Q: What is the target, and where is the site?

A: It is an Smr domain-containing protein from Eubacteriales, possibly just one domain of it. The site spans strands, neighboring loops and a helical stretch. Structures and binding effects here are all inferred by computation, not observed.

Q: The target sequence is: MINRMDRVKRYGLDLSVDIHGMRAYAARCLLVQLLPLAARDRDAKVLIVIHGFHSGTVLRDMVRKELKSPFIKERRPGMTDGQTILVLNKKKQGPYL

The starting antibody Fv, numbered sequentially along each chain, is: VH: EVQLVESGGGLVQPKGSLKLSCAASGFTFSDHSMNWVRQAPGKGLEWVARIMIKDDGSVTYYADSVKDRFTISRDDSQSMLYLQMNNLKTEDTAMYYCVRGDFDYWGQGTSVTVSS VL: DIQMTQSPASLSASVGETVTITCRASGNIGINLAWFQQKQGKSPQLLVYNTDTLADGVPSRFSGSGSGTQYSLKINSLQPEDFGSYYCQHPNPSSSTFGGGTKLEIK

A model of the two together, with the target as the first chain:
């Protein structure tokens, strides 16, 4: 269930993860496991979540409104409706990693 | 099927006003930000304005070329997007497209000609 | 605001050839680059978004790439239906910017 790290890419210093087409539970599990790793990353300041928008808002609402993590400092709308920016909390690199 | 149908274009004199409309159907309109994009005859694409969804505060943004002359607005209950264009200039002559927030769906456009 | 410089402005090529269209941003735009195709007399259609993700129904002979400030659209094995105009775009909520366009013509 958590071996979908093939969906993670680097664009310059930013990390992105493409969760579009995933079921909401699986996408949530991926993000919960990815966020501490992203927060530990030397260069990344944000995680760009590509959730799409084409077939509904379930993933967007999960990312923007429902997901809880100590590794999220702030949530911003992305450059498009199908994207959300999670500003990483870099000071939360404790024993969870 | 997603559909975006623009209307309200036409011929208008400089310094005149015109209001464009876009009727949206086939999707939940209130979940999407919306844009106007224009294309002058024989020219490239120019983004004009954007309006965000209610959850993002319904914030509006404008290209510098139209700021203070154009007003974008929406009516989520009727699934309508609007562009009020005031103090029109010949440079505003273009095809005007209604465009969904991810730029994935475009209307067929409505033509505006500003002629002195 | 970010400025997008697209090149070339026009390009002639034969069916079966591979072409590359480039777009340069005046500042770092990361993943946030899209490509559009516009055939004469039609509305633009989204080809690529998020730099390298093909829109639904777009043939795999199209590919996007790039990072930072340099981006490319590659069209392998050109087909007759590929001729038309192409635009890059930086989709920024506050100031979306299109490139100047590339007219791809049959040689």
């Amino acid at each position: 269930m958590i071996n979908r790290m093939d969906r993670v890419k680097r664009y310059g210093l930013d990390l992105s993860v493409d969760i579009h087409g995933m079921r909401a539970y699986a996408a949530r599990c991926l993000l919960v496991q990815l966020l501490p790793l992203a927060a530990r990353d030397r260069d990344a300041k944000v995680l760009i979540v590509i959730h799409g928008f084409h077939s509904g808002t379930v993933l967007r609402d999960m990312v923007r409104k429902e997901l809880k993590s100590p590794f999220i400092k702030e949530r911003r709308p992305g450059m498009t409706d199908g994207q959300t920016i999670l500003v990483l909390n870099k000071k939360k690199q404790g024993p969870y990693l | 099927e997603v559909q975006l149908v623009e209307s309200g274009g036409g011929l208008v004199q400089p310094k005149g006003s015109l209001k464009l409309s876009c009727a949206a159907s086939g999707f939940t309109f209130s979940d999407h930000s919306m844009n106007w994009v224009r294309q002058a005859p024989g020219k490239g694409l120019e983004w004009v304005a954007r309006i965000m969804i209610k959850d993002d505060g319904s914030v509006t943004y404008y290209a510098d070329s139209v700021k203070d002359r154009f007003t974008i607005s929406r009516d989520d209950s009727q699934s309508m997007l609007y562009l009020q264009m005031n103090n029109l200039k010949t440079e505003d002559t273009a095809m005007y497209y209604c465009v969904r927030g991810d730029f994935d769906y475009w209307g067929q456009g409505t033509s505006v000609t500003v002629s002195s | 605001d970010i400025q997008m410089t697209q090149s070339p402005a026009s390009l002639s090529a034969s069916v079966g050839e591979t072409v590359t269209i480039t777009c340069r941003a005046s500042g770092n735009i990361g993943i946030n680059l899209a490509w559009f195709q516009q055939k004469q007399g039609k509305s633009p259609q989204l080809l690529v978004y998020n730099t390298d993700t093909l829109a639904d129904g777009v043939p795999s002979r199209f590919s996007g790439s790039g990072s930072g400030t340099q981006y490319s659209l590659k069209i392998n094995s050109l087909q007759p239906e590929d001729f038309g105009s192409y635009y890059c775009q930086h989709p920024n909520p506050s100031s979306s910017t299109f490139g100047g366009g590339t007219k791809l013509e049959i040689k």

The first variant changes heavy Phe103 to Tyr, in CDR-H3, where the Phe has no steady target contact. What happens to binding?

A: It likely stays put. Tyr also makes no steady contact, so its hydroxyl seems to add nothing. The start remains the incumbent, the best design so far.

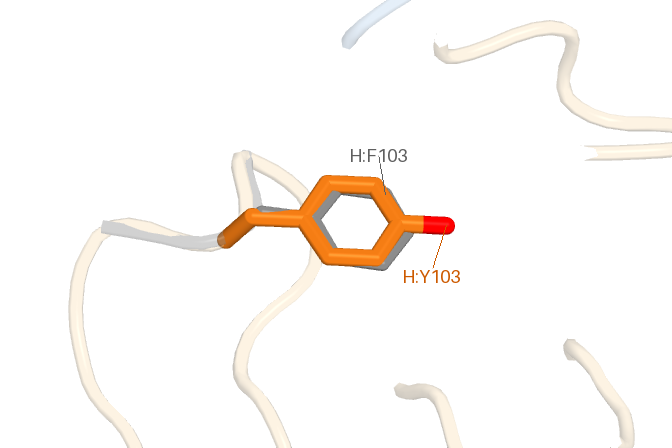
Heavy Phe103 to Tyr, with no target residue near enough to draw; close-ups show old side chains gray, new ones orange and target residues blue. Here and below, any dashes link polar atoms that lie close in one sampled model; the text goes by what most predictions agree on, which may be fewer bonds.

Q: Light Asn92, in CDR-L3, rests against target Met79. Could light Asn92 to Phe give a tighter hold?

A: No, a looser hold is predicted, and the mutation is dropped. The variant cannot be placed reliably on the target, so contacts offer no explanation.

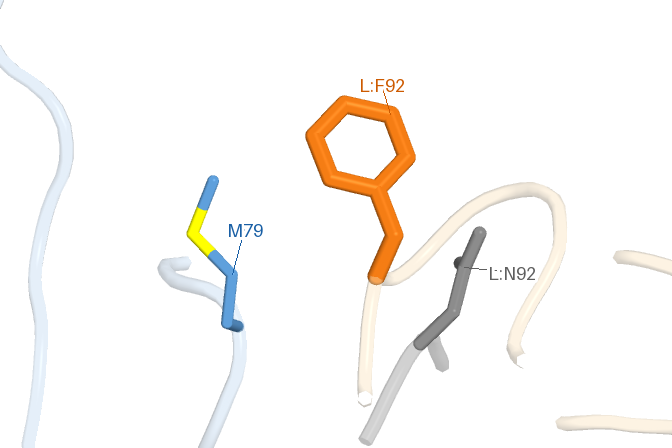
Light Asn92 to Phe, with target Met79.

Q: Light Thr51, in CDR-L2, lies against target Tyr11. After light Thr51 to Tyr, is binding more or less avid?

A: More avid, the predictions suggest, and this becomes the incumbent. The new ring meets target Tyr11, which also gains backbone hydrogen bonds involving light Ser67 and Gly68 and contact with light Tyr71. The larger aromatic probably helps seat Tyr11 against the framework.

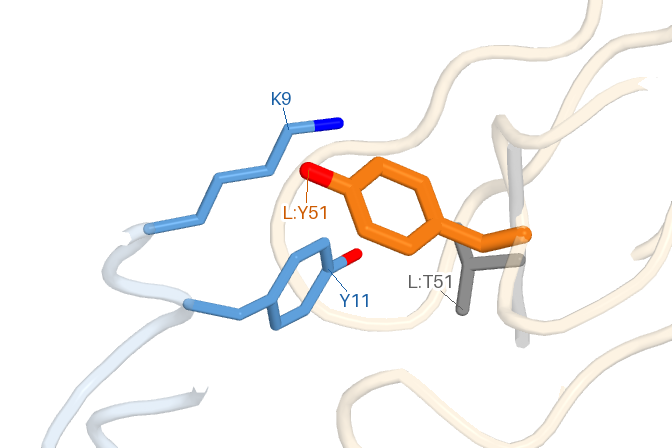
Light Thr51 to Tyr, with target Lys9 and Tyr11.

Q: Heavy Met52, in CDR-H2, has no steady target contact. Is heavy Met52 to Phe a stronger binder than the incumbent, or a weaker one?

A: A weaker one, as modelled, so Met stays. Phe only grazes target Pro77, while light His90 replaces light Asn92 against target Met79. The rigid ring may shift the fit for little return.

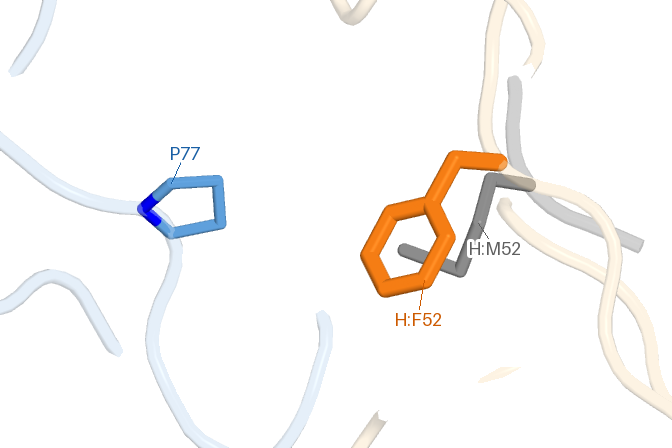
Heavy Met52 to Phe, with target Pro77.

Q: Light Ile31, in CDR-L1, nestles against target Tyr11, Ile48 and Ile50. What does light Ile31 to Val do to binding?

A: It likely goes down, so Ile stays. Val merely brushes target Tyr11, Asp14, Ser16 and Ile48, and light Asn50 loses its hydrogen bond to target Gln83. Val seems too short to fill this hydrophobic patch.

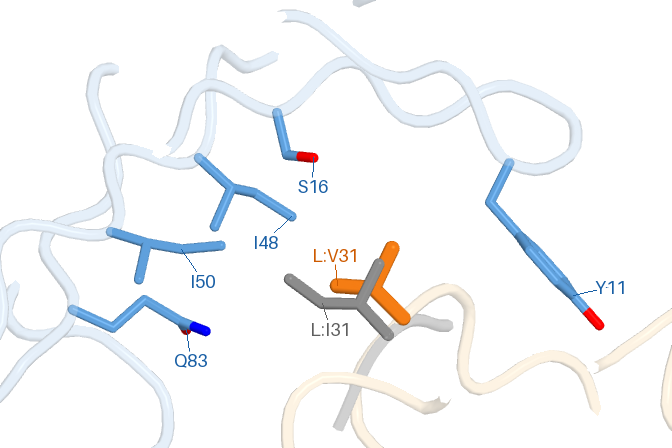
Light Ile31 to Val, with target Tyr11, Ser16, Ile48, Ile50 and Gln83.

Q: Light Tyr51 contacts target Tyr11, and light Asn92 contacts target Met79. Could light Tyr51 to Ala with light Asn92 to Lys tighten the hold?

A: No, the predicted hold is far looser, and both are dropped. Lys still reaches Met79, but Ala has no steady contact and the framework loses Tyr11, despite new contacts at target Pro77 and Gly78. Losing the ring is the likelier cause, though the pairing prevents certainty.

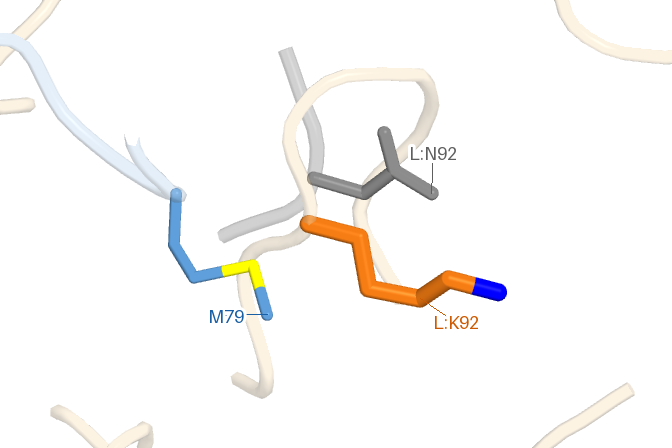
Light Asn92 to Lys, with target Met79.

Q: With light Tyr51 to Glu alone, replacing the ring beside target Tyr11, is binding more or less avid?

A: Less avid, by prediction, so Tyr stays. Glu hydrogen-bonds to Tyr11, but the framework contacts vanish again. A polar link apparently cannot replace the ring's broad surface.

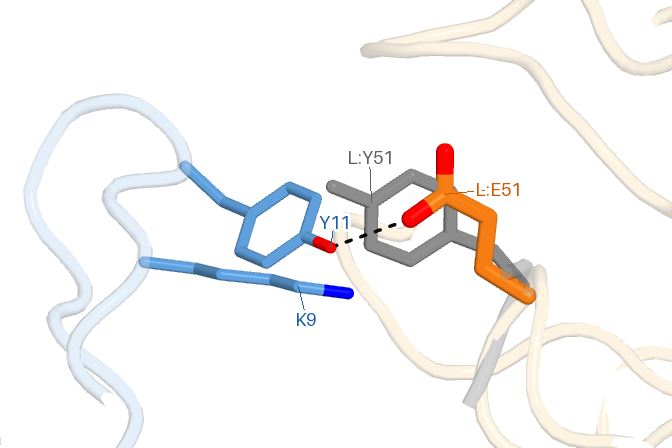
Light Tyr51 to Glu, with target Lys9 and Tyr11.

Q: Heavy Ser33, in CDR-H1, hydrogen-bonds to target Asp81, while framework light Tyr49 has no steady contact. Is heavy Ser33 to His with light Tyr49 to Phe stronger or weaker?

A: Far weaker, as computed, and neither is kept. No trustworthy pose emerges. His might crowd Asp81, but that is conjecture, and either mutation could be responsible.

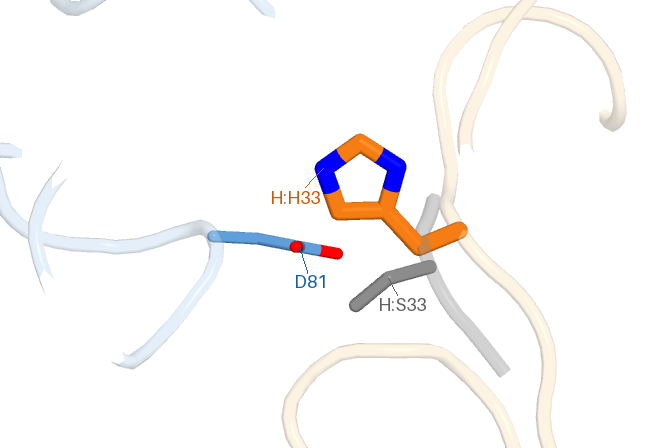
Heavy Ser33 to His, with target Asp81.

Q: Heavy Ile53, in CDR-H2, grazes target Arg60, and light Pro93, in CDR-L3, leans on target Met79. What happens to binding with heavy Ile53 to Leu and light Pro93 to Lys?

A: It likely goes up, and both enter the incumbent. Leu lightly touches target Arg60 and Asp81, while the Lys backbone hydrogen-bonds to the Met79 backbone. Replacing proline frees a backbone NH, which may help, but neither mutation can be credited separately.

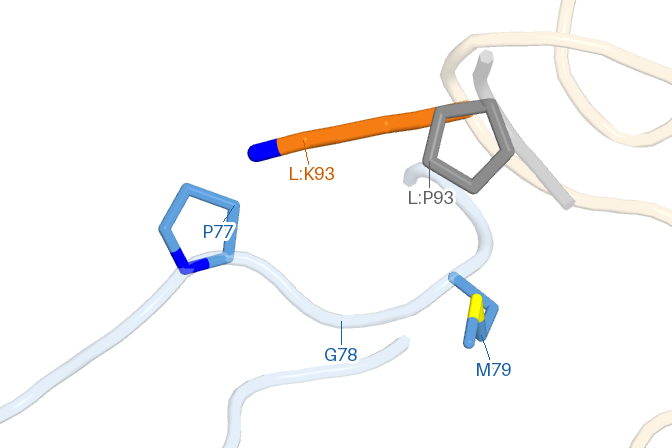
Light Pro93 to Lys, with target Pro77, Gly78 and Met79.

Q: Light Thr53, in CDR-L2, has no steady target contact. Could light Thr53 to Ile give a tighter hold?

A: Yes, a tighter hold is predicted, and it carries forward. Ile settles against target Asp18 and Ile50, probably extending the hydrophobic contact across the strands. Meanwhile heavy Asp55 loses both its salt bridge to target Lys65 and its unfavorable closeness to target Asp61.

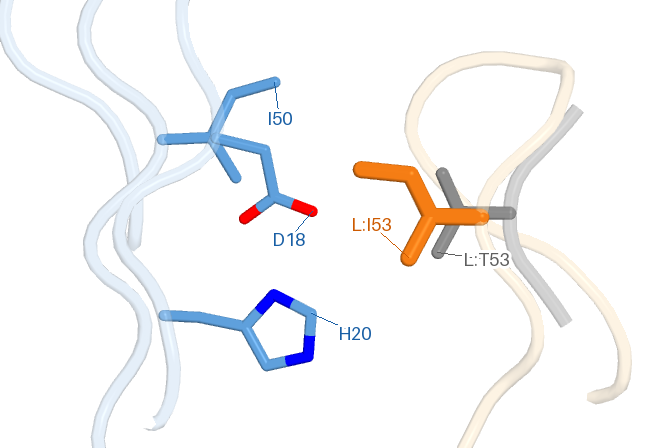
Light Thr53 to Ile, with target Asp18, His20 and Ile50.

Q: Heavy Arg50, in CDR-H2, forms a salt bridge with target Asp81, and light Gly30, in CDR-L1, skims target Tyr11. After heavy Arg50 to Trp and light Gly30 to Ser, is binding more or less avid?

A: Much less avid, the modelling suggests, so both are discarded. Ser hydrogen-bonds to target Tyr11 and Asp14, but Trp makes no steady contact, and heavy Asp102 slips off target Thr80. The missing salt bridge is the main suspect, though it is not isolated.

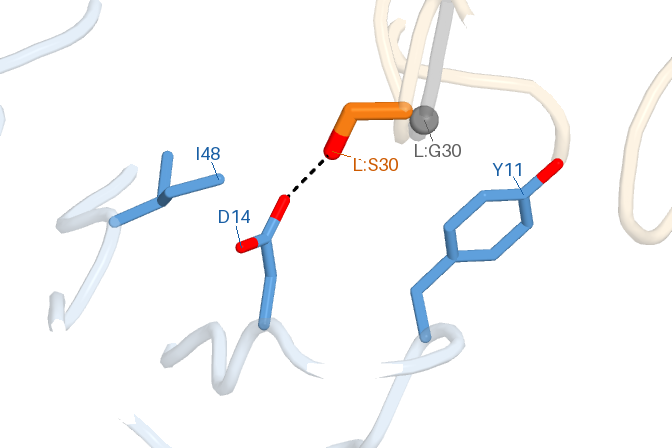
Light Gly30 to Ser, with target Tyr11, Asp14 and Ile48.

Q: Light Tyr51 meets target Tyr11, and light Ile53 meets target Asp18 and Ile50. Does light Tyr51 to Ile with light Ile53 to Thr make a stronger or weaker binder?

A: A far weaker one is predicted, and the incumbent stands. The new Ile still touches Tyr11, but Thr has no steady contact, and light Ile31, Asn50 and Ser67 each lose contact with a strand residue. Both mutations plausibly loosen the same face.

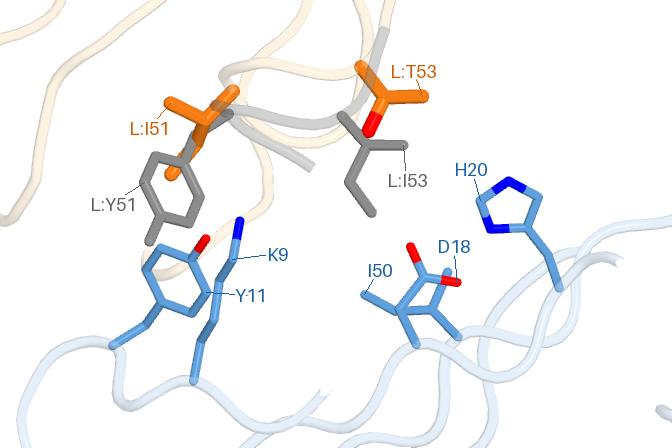
Light Tyr51 to Ile and light Ile53 to Thr, with target Lys9, Tyr11, Asp18, His20 and Ile50.

Q: Heavy Ser33 and Arg50 both bond to target Asp81. What happens to binding with heavy Ser33 to Asn and heavy Arg50 to Ser?

A: It likely drops sharply, so neither stays. Asn still hydrogen-bonds to Asp81, but the new Ser makes no steady contact, and light Ser67 loses its bond to target Tyr11. Both variants lacking Arg50 fare badly, suggesting its charge matters, although each carries another mutation.

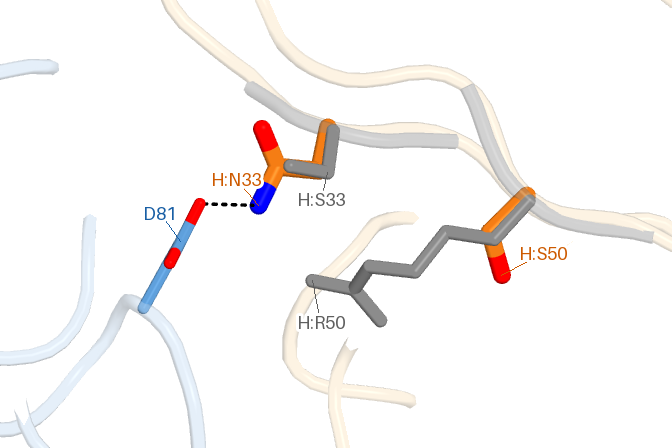
Heavy Ser33 to Asn and heavy Arg50 to Ser, with target Asp81 and the old binder laid onto the new pose.

Q: Heavy Asp56, in CDR-H2, just brushes target Pro77. Could heavy Asp56 to Gln tighten the hold?

A: No, the predicted hold stays similar, and Asp is retained. Gln sits more fully against Pro77, but that contact seems to contribute little.

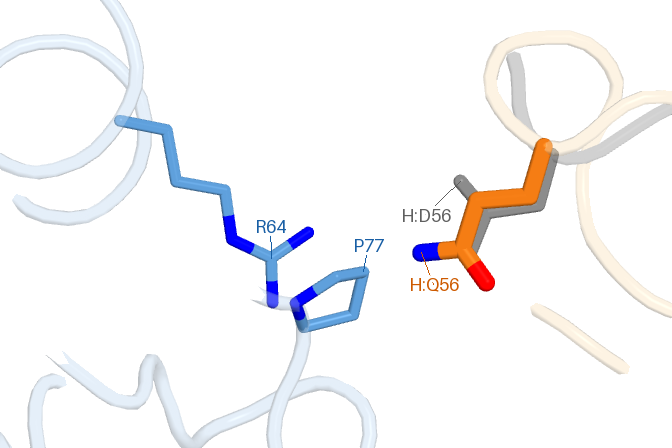
Heavy Asp56 to Gln, with target Arg64 and Pro77.

Q: Light Asn92 still rests against target Met79. After light Asn92 to Phe in the current incumbent, is binding more or less avid?

A: Less avid again, by prediction, so Asn stays. This time Phe lies against Met79, and heavy Asp55 regains its salt bridge to target Lys65. These contacts do not explain the decline.

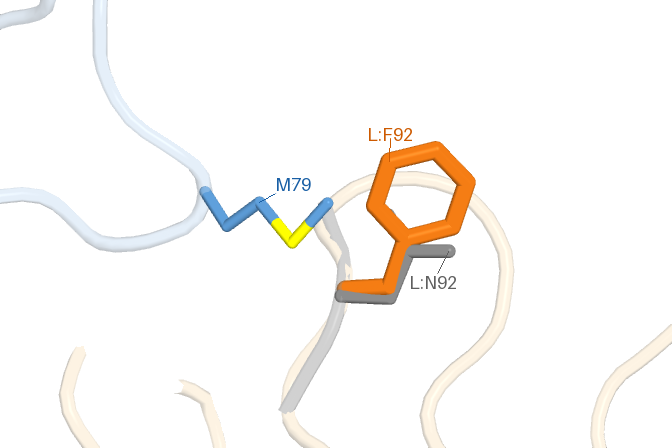
Light Asn92 to Phe, with target Met79.

Q: Which design is best overall?

A: The one combining heavy Ile53 to Leu with light Thr51 to Tyr, Thr53 to Ile and Pro93 to Lys. It is predicted to bind far better than the start, with a confidently modelled interface.

Its sequence is: VH: EVQLVESGGGLVQPKGSLKLSCAASGFTFSDHSMNWVRQAPGKGLEWVARIMLKDDGSVTYYADSVKDRFTISRDDSQSMLYLQMNNLKTEDTAMYYCVRGDFDYWGQGTSVTVSS VL: DIQMTQSPASLSASVGETVTITCRASGNIGINLAWFQQKQGKSPQLLVYNYDILADGVPSRFSGSGSGTQYSLKINSLQPEDFGSYYCQHPNKSSSTFGGGTKLEIK

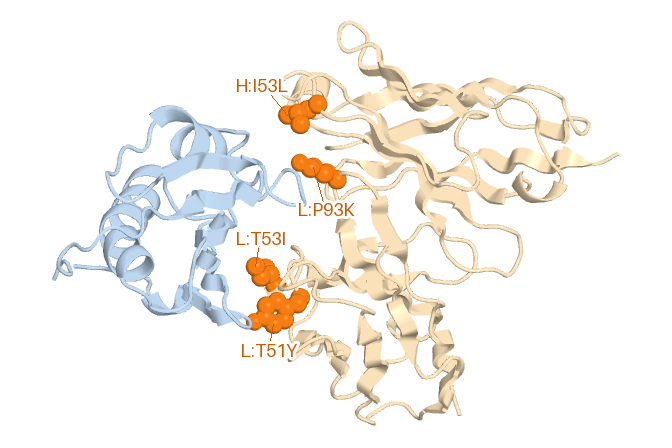
The whole final complex, with the target pale blue, the binder pale orange and side chains that differ from the start as orange spheres.

Q: What does this target want from a binder?

A: On the strands, the predictions favor aromatic light Tyr51 beside target Tyr11, supported by the framework, and Ile at light 31 and 53 covering target Ile48 and Ile50. Light Asp52 pairs with target Lys9, and light Asn32 and Asn50 hydrogen-bond to target Gln83.

At the loop, they favor positive heavy Arg50 and small, polar heavy Ser33 around target Asp81, though the evidence comes from paired mutations. Heavy Asp102 bonds to the loop's backbone, and light Pro91 and Asn92 cover target Thr80 and Met79.

They argue against shortening light Ile31, giving up the ring at light 51, removing the charge at heavy 50, or placing Phe at light 92 or heavy 52.